# A helical minibinder against a bacterial GNAT acetyltransferase

## The starting design and its seat

We began with an 82-residue helical minibinder, seated against a bacterial acetyltransferase of the GNAT family. Every structure and outcome here came from computational prediction, and none was tested at the bench.

The target sequence: MIAYEWRGAFTNAEVEALHAAGFGIVRDTTTTADRATRAGADGGRVDGSVGLGRSPGGWWERVRRHSLGWVCARHDGVLVGFVNVAWDGGAHAFVLDTVVAEGSRRQGVGAHLVRIAADQARAAGVDWLHVDFEPHLRGFYLDACGFTPTDAGLIALTA

The starting binder: MKTLRELLREDPELRDIFSAAANVHLNEDDPEARERAEQRYIEGVRNGIDLDLVDQLVDIIAEIFGLEELKRKAKAVIAAAR

The two are predicted to dock like this:
Amino acid sequence: MIAYEWRGAFTNAEVEALHAAGFGIVRDTTTTADRATRAGADGGRVDGSVGLGRSPGGWWERVRRHSLGWVCARHDGVLVGFVNVAWDGGAHAFVLDTVVAEGSRRQGVGAHLVRIAADQARAAGVDWLHVDFEPHLRGFYLDACGFTPTDAGLIALTA
Amino acid sequence: MKTLRELLREDPELRDIFSAAANVHLNEDDPEARERAEQRYIEGVRNGIDLDLVDQLVDIIAEIFGLEELKRKAKAVIAAAR
């Protein structure tokens, strides 16, 4: 049974390991996320978000300070899914850093993480939940999670 | 009266209280997880600094999630702190 917790406690090591294993990265992500993204009908690896910059204070300190919340998915106490919901206190929130362990794919974990994030953002009074993702994740975010496509843009602020 | 969004924006501790209540709802089919979430909720209410904001949040939480027994417990904690 997979247990889900909104704003659940986690250690930096757990999230770092999940992102490394879910992306095929052996080491933690101190400055760059190199992700091998695998999409499955059952909500497999779904993180198409690109990590931006360094996280010098670690995951816990960063999301605790800056996010509306996050969702932890655990199987027998082991973190197998994570999504971050960034927010500035206004009408918009942003899905970032979605990751699901390979061994937990095909159980719908990724879509369930996002659904909980959307439900909690709605309950908090947010009007719009946003996501930006790599093209191969369109089926996951648009079809499985129900995001409406829109025109969006990115400016690279790093060399 | 503040909206839920305004309450959660103003005080990170209110976000923690709200998330504990959300986890009671998310884990209603897991008695151990639900009990842990309930304990965190009541502890958050007990440690609340602005009792008027906590009281408003408790009412909103009950409207959203229905948790009436938990609402009664939270209200008793607030009353004892006043």

The binder's first helix lay against target loops around Trp87 and Gly125. Its second helix followed the strand carrying the target's Glu5 and Trp6, and also reached a target helix at Ile116 and Ala123. Binder Asp16 formed salt bridges with the target's Arg7 and Arg64.

## The first helix and the outer surface

The first variant changed binder arginine 5 to tryptophan. The arginine had rested on the target's Trp87, Gly90 and Ala91, hydrogen-bonded to the Gly125 backbone and paired with Asp127. The predicted effect was negative, so the start remained our reference, meaning the best design so far. The variant could not be placed reliably, but tryptophan cannot form a salt bridge, which may have contributed.

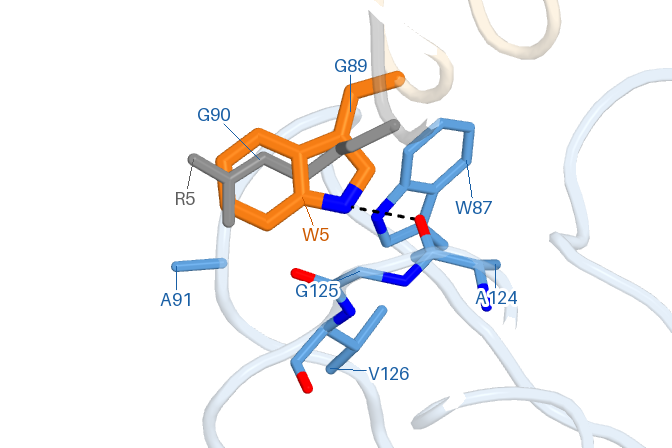
Binder arginine 5 (old side chain, gray) to tryptophan (new, orange), with target residues including Trp87, Gly90 and Gly125 in blue. Dashes in these pictures mark polar contacts in a single prediction; a bond that most other predictions lack is treated as absent in the text.

Next came aspartate 30 to asparagine, in a binder loop with no lasting target contact. This was predicted to be tolerated, and the reference stood. Asparagine made no steady contact either, so the charge here probably mattered little.

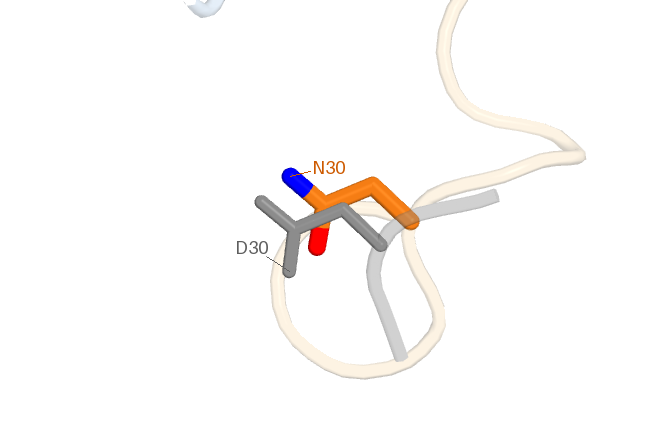
Binder aspartate 30 to asparagine, with no target residue near enough to draw.

Aspartate 55 to glutamate lengthened a side chain in the binder's fourth helix that had not engaged the target. Computed binding stayed about level, and the mutation was not kept. Glutamate likewise stayed out of the interface.

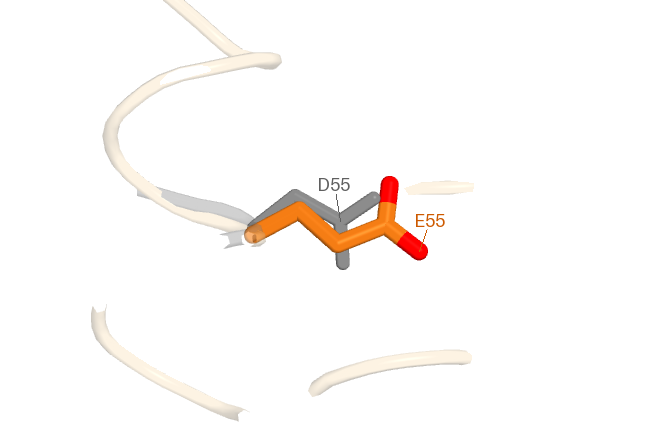
Binder aspartate 55 to glutamate, with no target residue in drawing range.

## Along the target's strand

In the binder's second helix, serine 19 to alanine removed a hydroxyl from a residue lying against target Arg7. Computed binding went up sharply, and this became the reference. Ala19 nestled against both Trp6 and Arg7 of the target, and binder Arg15 also settled onto Arg7. Burying a hydroxyl without a hydrogen-bond partner is costly, so a plain methyl probably suited this spot better.

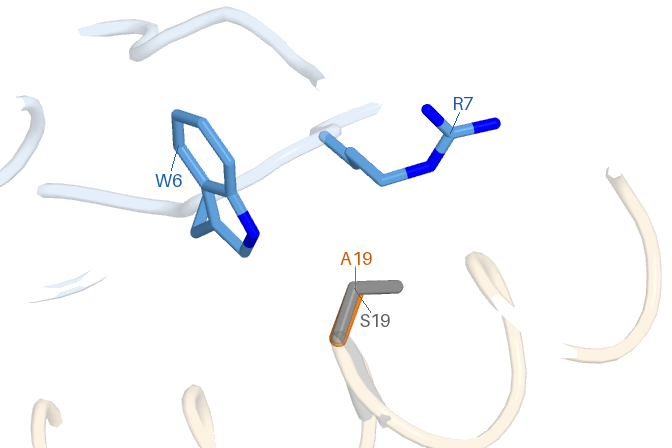
Binder serine 19 to alanine, beside target Trp6 and Arg7.

The next variant combined asparagine 23 to arginine with arginine 40 to lysine. Binder Asn23 had touched target Glu5 and Trp6 and hydrogen-bonded to the Trp6 backbone, while binder Arg40 had formed a salt bridge with Glu5. The pair was predicted to be severely damaging and was dropped. No dependable binding arrangement emerged. Arginine may have been too long to replace the short amide against the strand, though the two mutations were not separated.

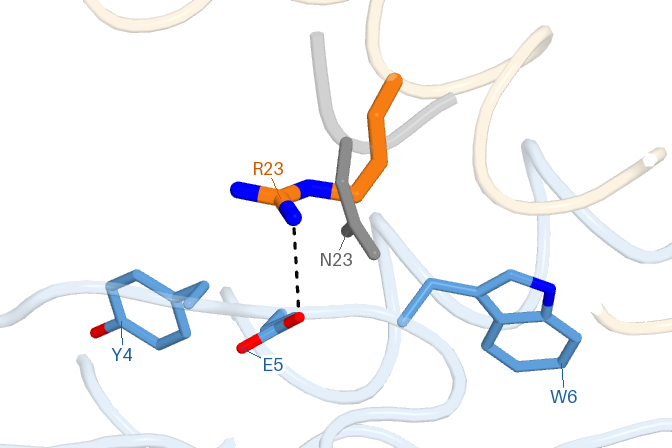
Binder asparagine 23 to arginine, near target Tyr4, Glu5 and Trp6.

Leucine 26 to lysine came with arginine 40 to leucine, altering the binder's contacts with target Ile116 and Glu5, respectively. This variant underperformed badly in silico and was set aside. Lys26 only grazed target Tyr4, Leu40 found no steady partner, and binder Asn23 lost its hold on the strand. A charge at a hydrophobic contact, the missing salt bridge, or both could have been responsible.

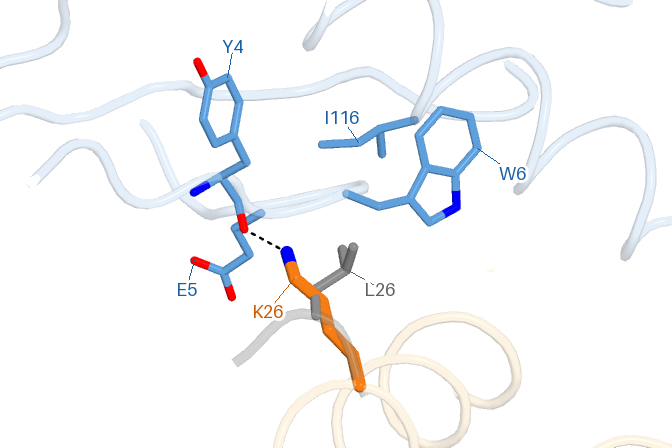
Binder leucine 26 to lysine, with target Tyr4, Glu5, Trp6 and Ile116.

## Around the target's helix

Now consider binder leucine 4 to alanine, which shortened a side chain resting on target Ala124. The predicted effect was positive, and the mutation joined Ala19 in the reference. Ala4 still touched Ala124, and binder Ile64 now reached target Ala123. Removing bulk may have let the fourth helix settle closer.

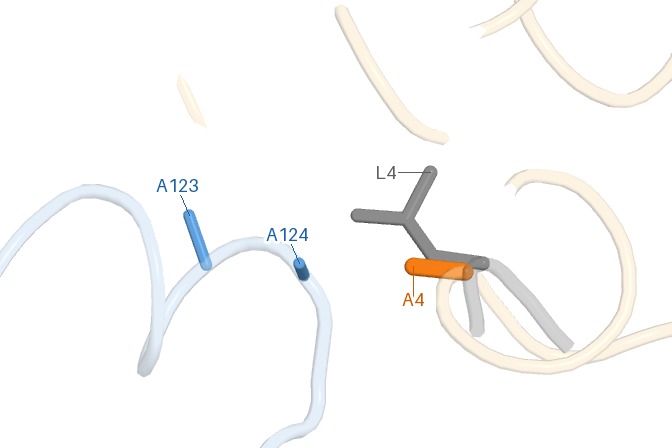
Binder leucine 4 to alanine, opposite target Ala123 and Ala124.

Alanine 33 to leucine was then paired with phenylalanine 65 to tyrosine. Binder Ala33 had made no consistent contact, and Phe65 had only brushed target Gln120. The variant was expected to be a stronger binder, and both mutations were carried forward. Tyr65 hydrogen-bonded to Gln120, Leu33 lightly touched target Ala3 and Glu5, and binder Asn27 gained a hydrogen bond to the target's Tyr4 backbone. A hydroxyl meeting glutamine's amide offered a plausible explanation, but neither mutation was tried alone.

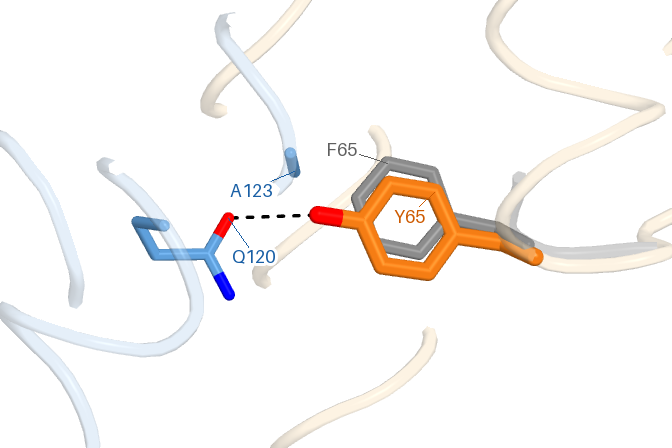
Binder phenylalanine 65 to tyrosine, near target Gln120 and Ala123.

Another variant joined leucine 8 to tryptophan with arginine 15 to phenylalanine. Binder Leu8 had sat against target Trp87 and Ala124. Binder Arg15 had touched target Trp87 and the similarly charged Arg7, and hydrogen-bonded to the Ser67 backbone. Computed binding went down steeply, leaving the reference in place. Trp8 kept only Trp87, while Phe15 lay against Arg7 and Ala124 without the hydrogen bond. Elsewhere, binder Arg5 lost its salt bridge, and Arg9 and Ala19 lost packing against target Gly89 and Trp6, respectively. Together, the rings may have pushed their neighbours out of position.

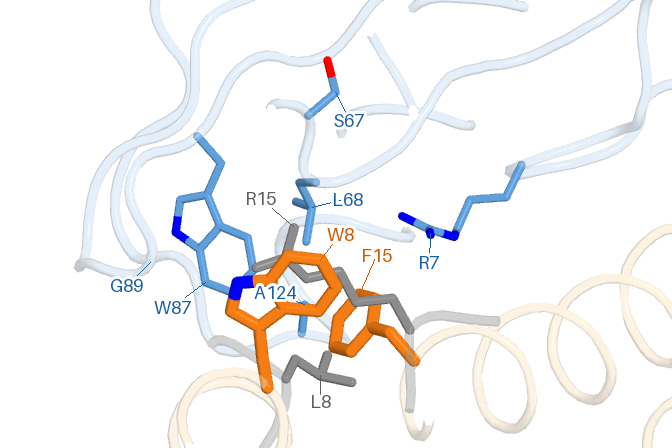
Binder arginine 15 to phenylalanine and leucine 8 to tryptophan, with target residues including Arg7, Ser67, Trp87 and Ala124.

Alanine 4 to leucine, with phenylalanine 18 to tyrosine, changed the binder residues resting on target Ala124 and Ala123, respectively. The combination underperformed in silico and was not kept. Leu4 still met Ala124, but Tyr18 merely skimmed target Gln120 and Ala123. Binder Arg5 lost part of its footing, although Leu26 gained contact with target Tyr4. This fitted the earlier preference for alanine at position 4, leaving tyrosine's own effect uncertain.

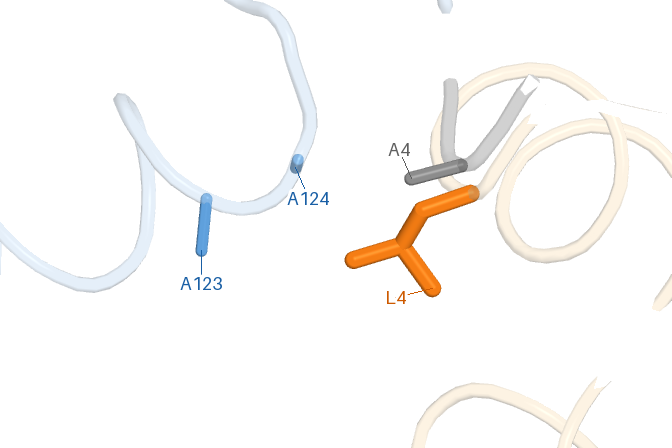
Binder alanine 4 to leucine, beside target Ala123 and Ala124.

## The face of the second helix

Alanine 19 to isoleucine was tried with asparagine 27 to glutamate. Binder Ala19 had fitted against target Trp6 and Arg7, and Asn27 had bonded to the target's Tyr4 backbone. The predicted effect was strongly negative, and the reference held. With no trustworthy placement, we could only infer a cause: the branched isoleucine may have crowded the strand, or glutamate may have been a poor backbone partner.

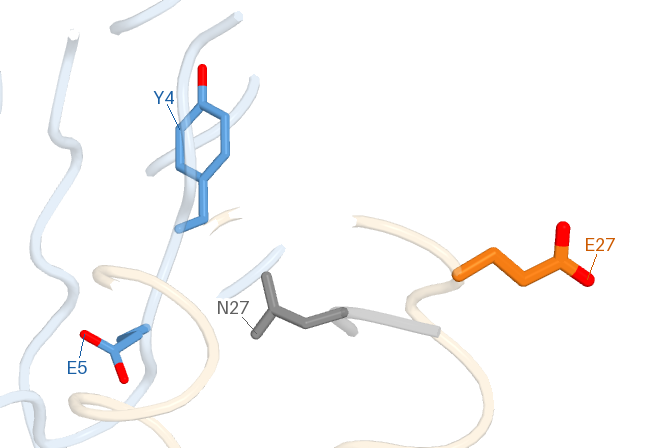
Binder asparagine 27 to glutamate, overlaid on the reference pose near target Tyr4 and Glu5.

Asparagine 27 to histidine changed only the binder's partner for that Tyr4 backbone. It was predicted to be tolerated, without displacing the reference. Histidine kept the hydrogen bond, suggesting that its ring nitrogen could stand in for the amide. The close approach of like charges between binder Arg15 and target Arg7 also disappeared, with no evident benefit.

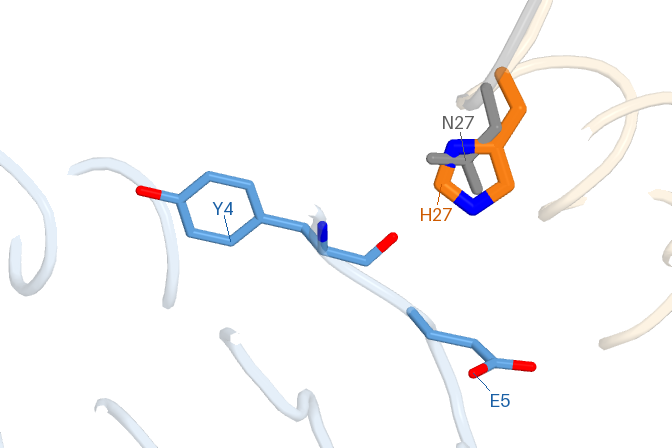
Binder asparagine 27 to histidine, beside target Tyr4 and Glu5.

Binder alanine 19 to leucine revisited the contact with target Trp6 and Arg7, this time alone. The variant was expected to be a much weaker binder and was discarded. It found no convincing position on the target. Taken with serine and isoleucine, this suggested a space best filled by something both small and nonpolar.

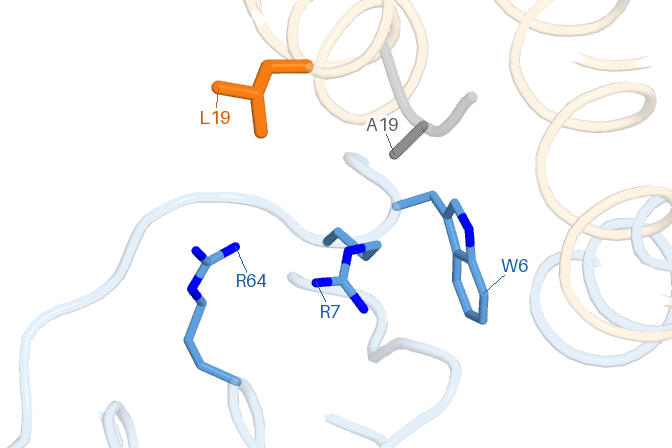
Binder alanine 19 to leucine, overlaid on the reference pose with target Trp6, Arg7 and Arg64.

One helical turn along, asparagine 23 to tryptophan replaced the binder amide that touched target Glu5 and bonded to the Trp6 backbone. Computed binding fell a long way, so Asn23 stayed. The complex could not be modelled with confidence. As with arginine, a large side chain probably could not reproduce asparagine's close fit to the backbone.

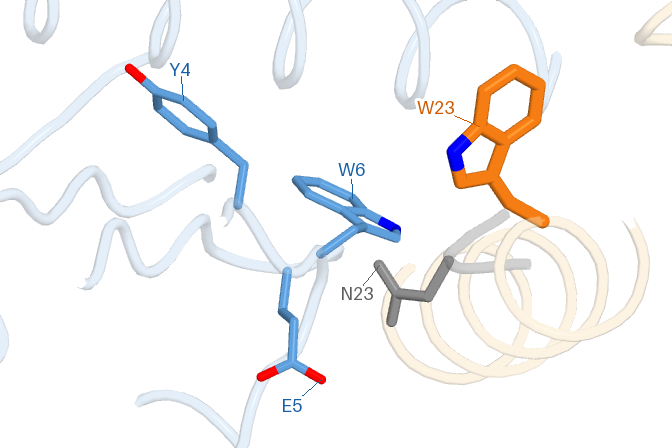
Binder asparagine 23 to tryptophan, overlaid on the reference pose with target Tyr4, Glu5 and Trp6.

## From the target's loops to Ile116 and Gln120

Binder arginine 5 to tryptophan then recurred on the current reference, where the arginine lay across the target loops, bonded to the Gly125 backbone and paired with Asp127. It was again predicted to be damaging and was not adopted. This time we could see tryptophan spread over the loops, keeping a backbone-to-backbone bond with target Ala124 but losing the Gly125 bond and the salt bridge. Binder Leu8 also came away from target Trp87 and Ala124. New contacts from binder Glu13 to target Arg64, and from binder Leu26 to target Tyr4, apparently did not compensate.

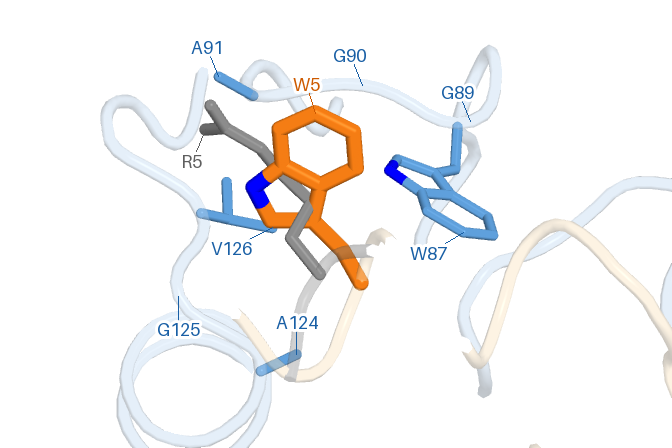
Binder arginine 5 to tryptophan, among target residues including Trp87, Gly89, Ala124 and Gly125.

Asparagine 23 to glycine came with leucine 26 to methionine, at the binder positions that met the target's Trp6 backbone and Ile116. The variant greatly underperformed the reference in silico, and its placement was unresolved. Glycine removes the bonding side chain and tends to loosen helices, which could explain the drop, although methionine may have contributed. Neither was retained.

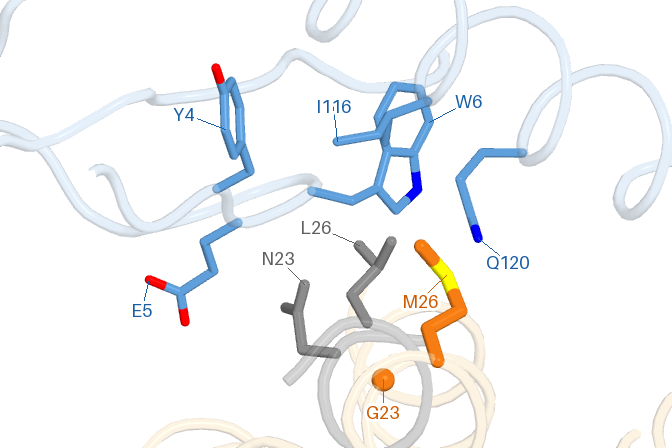
Binder asparagine 23 to glycine and leucine 26 to methionine, with target residues including Glu5, Trp6 and Ile116.

Binder alanine 22 to serine added a hydroxyl to a residue in glancing contact with target Trp6 and Gln120. Computed binding was essentially unchanged, and alanine remained. Ser22 hydrogen-bonded to Gln120, and binder Leu26 reached target Tyr4. The new bond may only have repaid the cost of taking the hydroxyl out of water.

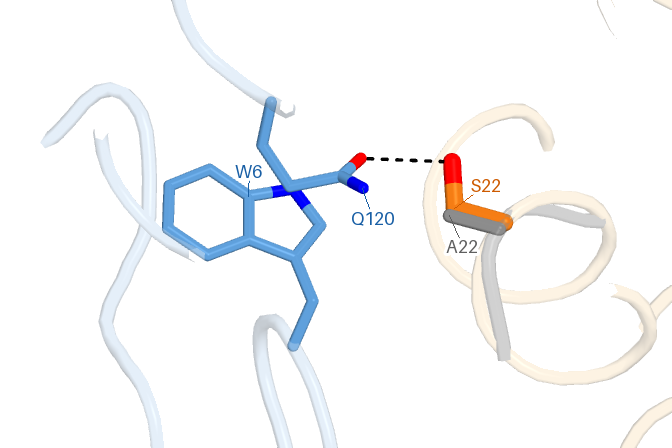
Binder alanine 22 to serine, near target Trp6 and Gln120.

## The whole interface

The best design overall carried leucine 4 to alanine, serine 19 to alanine, alanine 33 to leucine and phenylalanine 65 to tyrosine. It far outperformed the start in silico, with a confidently modelled interface.

Its sequence: MKTARELLREDPELRDIFAAAANVHLNEDDPELRERAEQRYIEGVRNGIDLDLVDQLVDIIAEIYGLEELKRKAKAVIAAAR

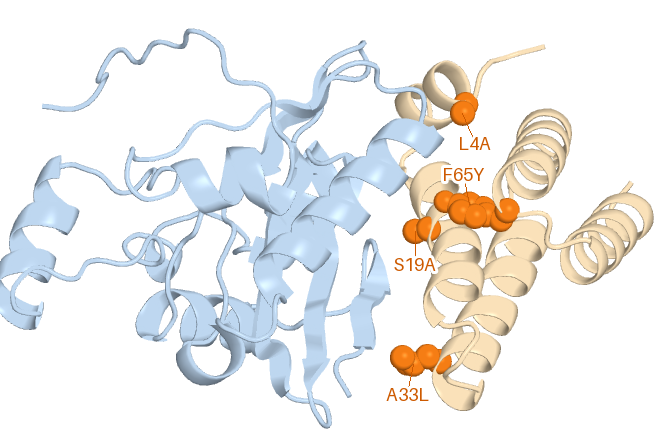
The final complex, with the target in pale blue, the binder in pale orange and side chains that differ from the start as orange spheres.

So what did this target want? Along its strand, the predictions favored a small, nonpolar Ala19, the backbone-bonding amide of Asn23, and asparagine or histidine at binder position 27. At its loops, they favored Arg5 for its charge and hydrogen bonding. Binder Arg9 and Asp16 added polar contacts but were never varied.

Against the target's helix, the predictions favored a small Ala4. The binder's hydrophobic Leu8, Phe18 and Leu26 and hydrogen-bonding Tyr65 also belonged to the preferred interface, as did Arg15 at the loops, though these were changed only in pairs.

The predictions argued against bulk at position 19, replacing Asn23, and trading Arg5's polar contacts for an aromatic ring. Conservative changes away from the interface offered no computed gain.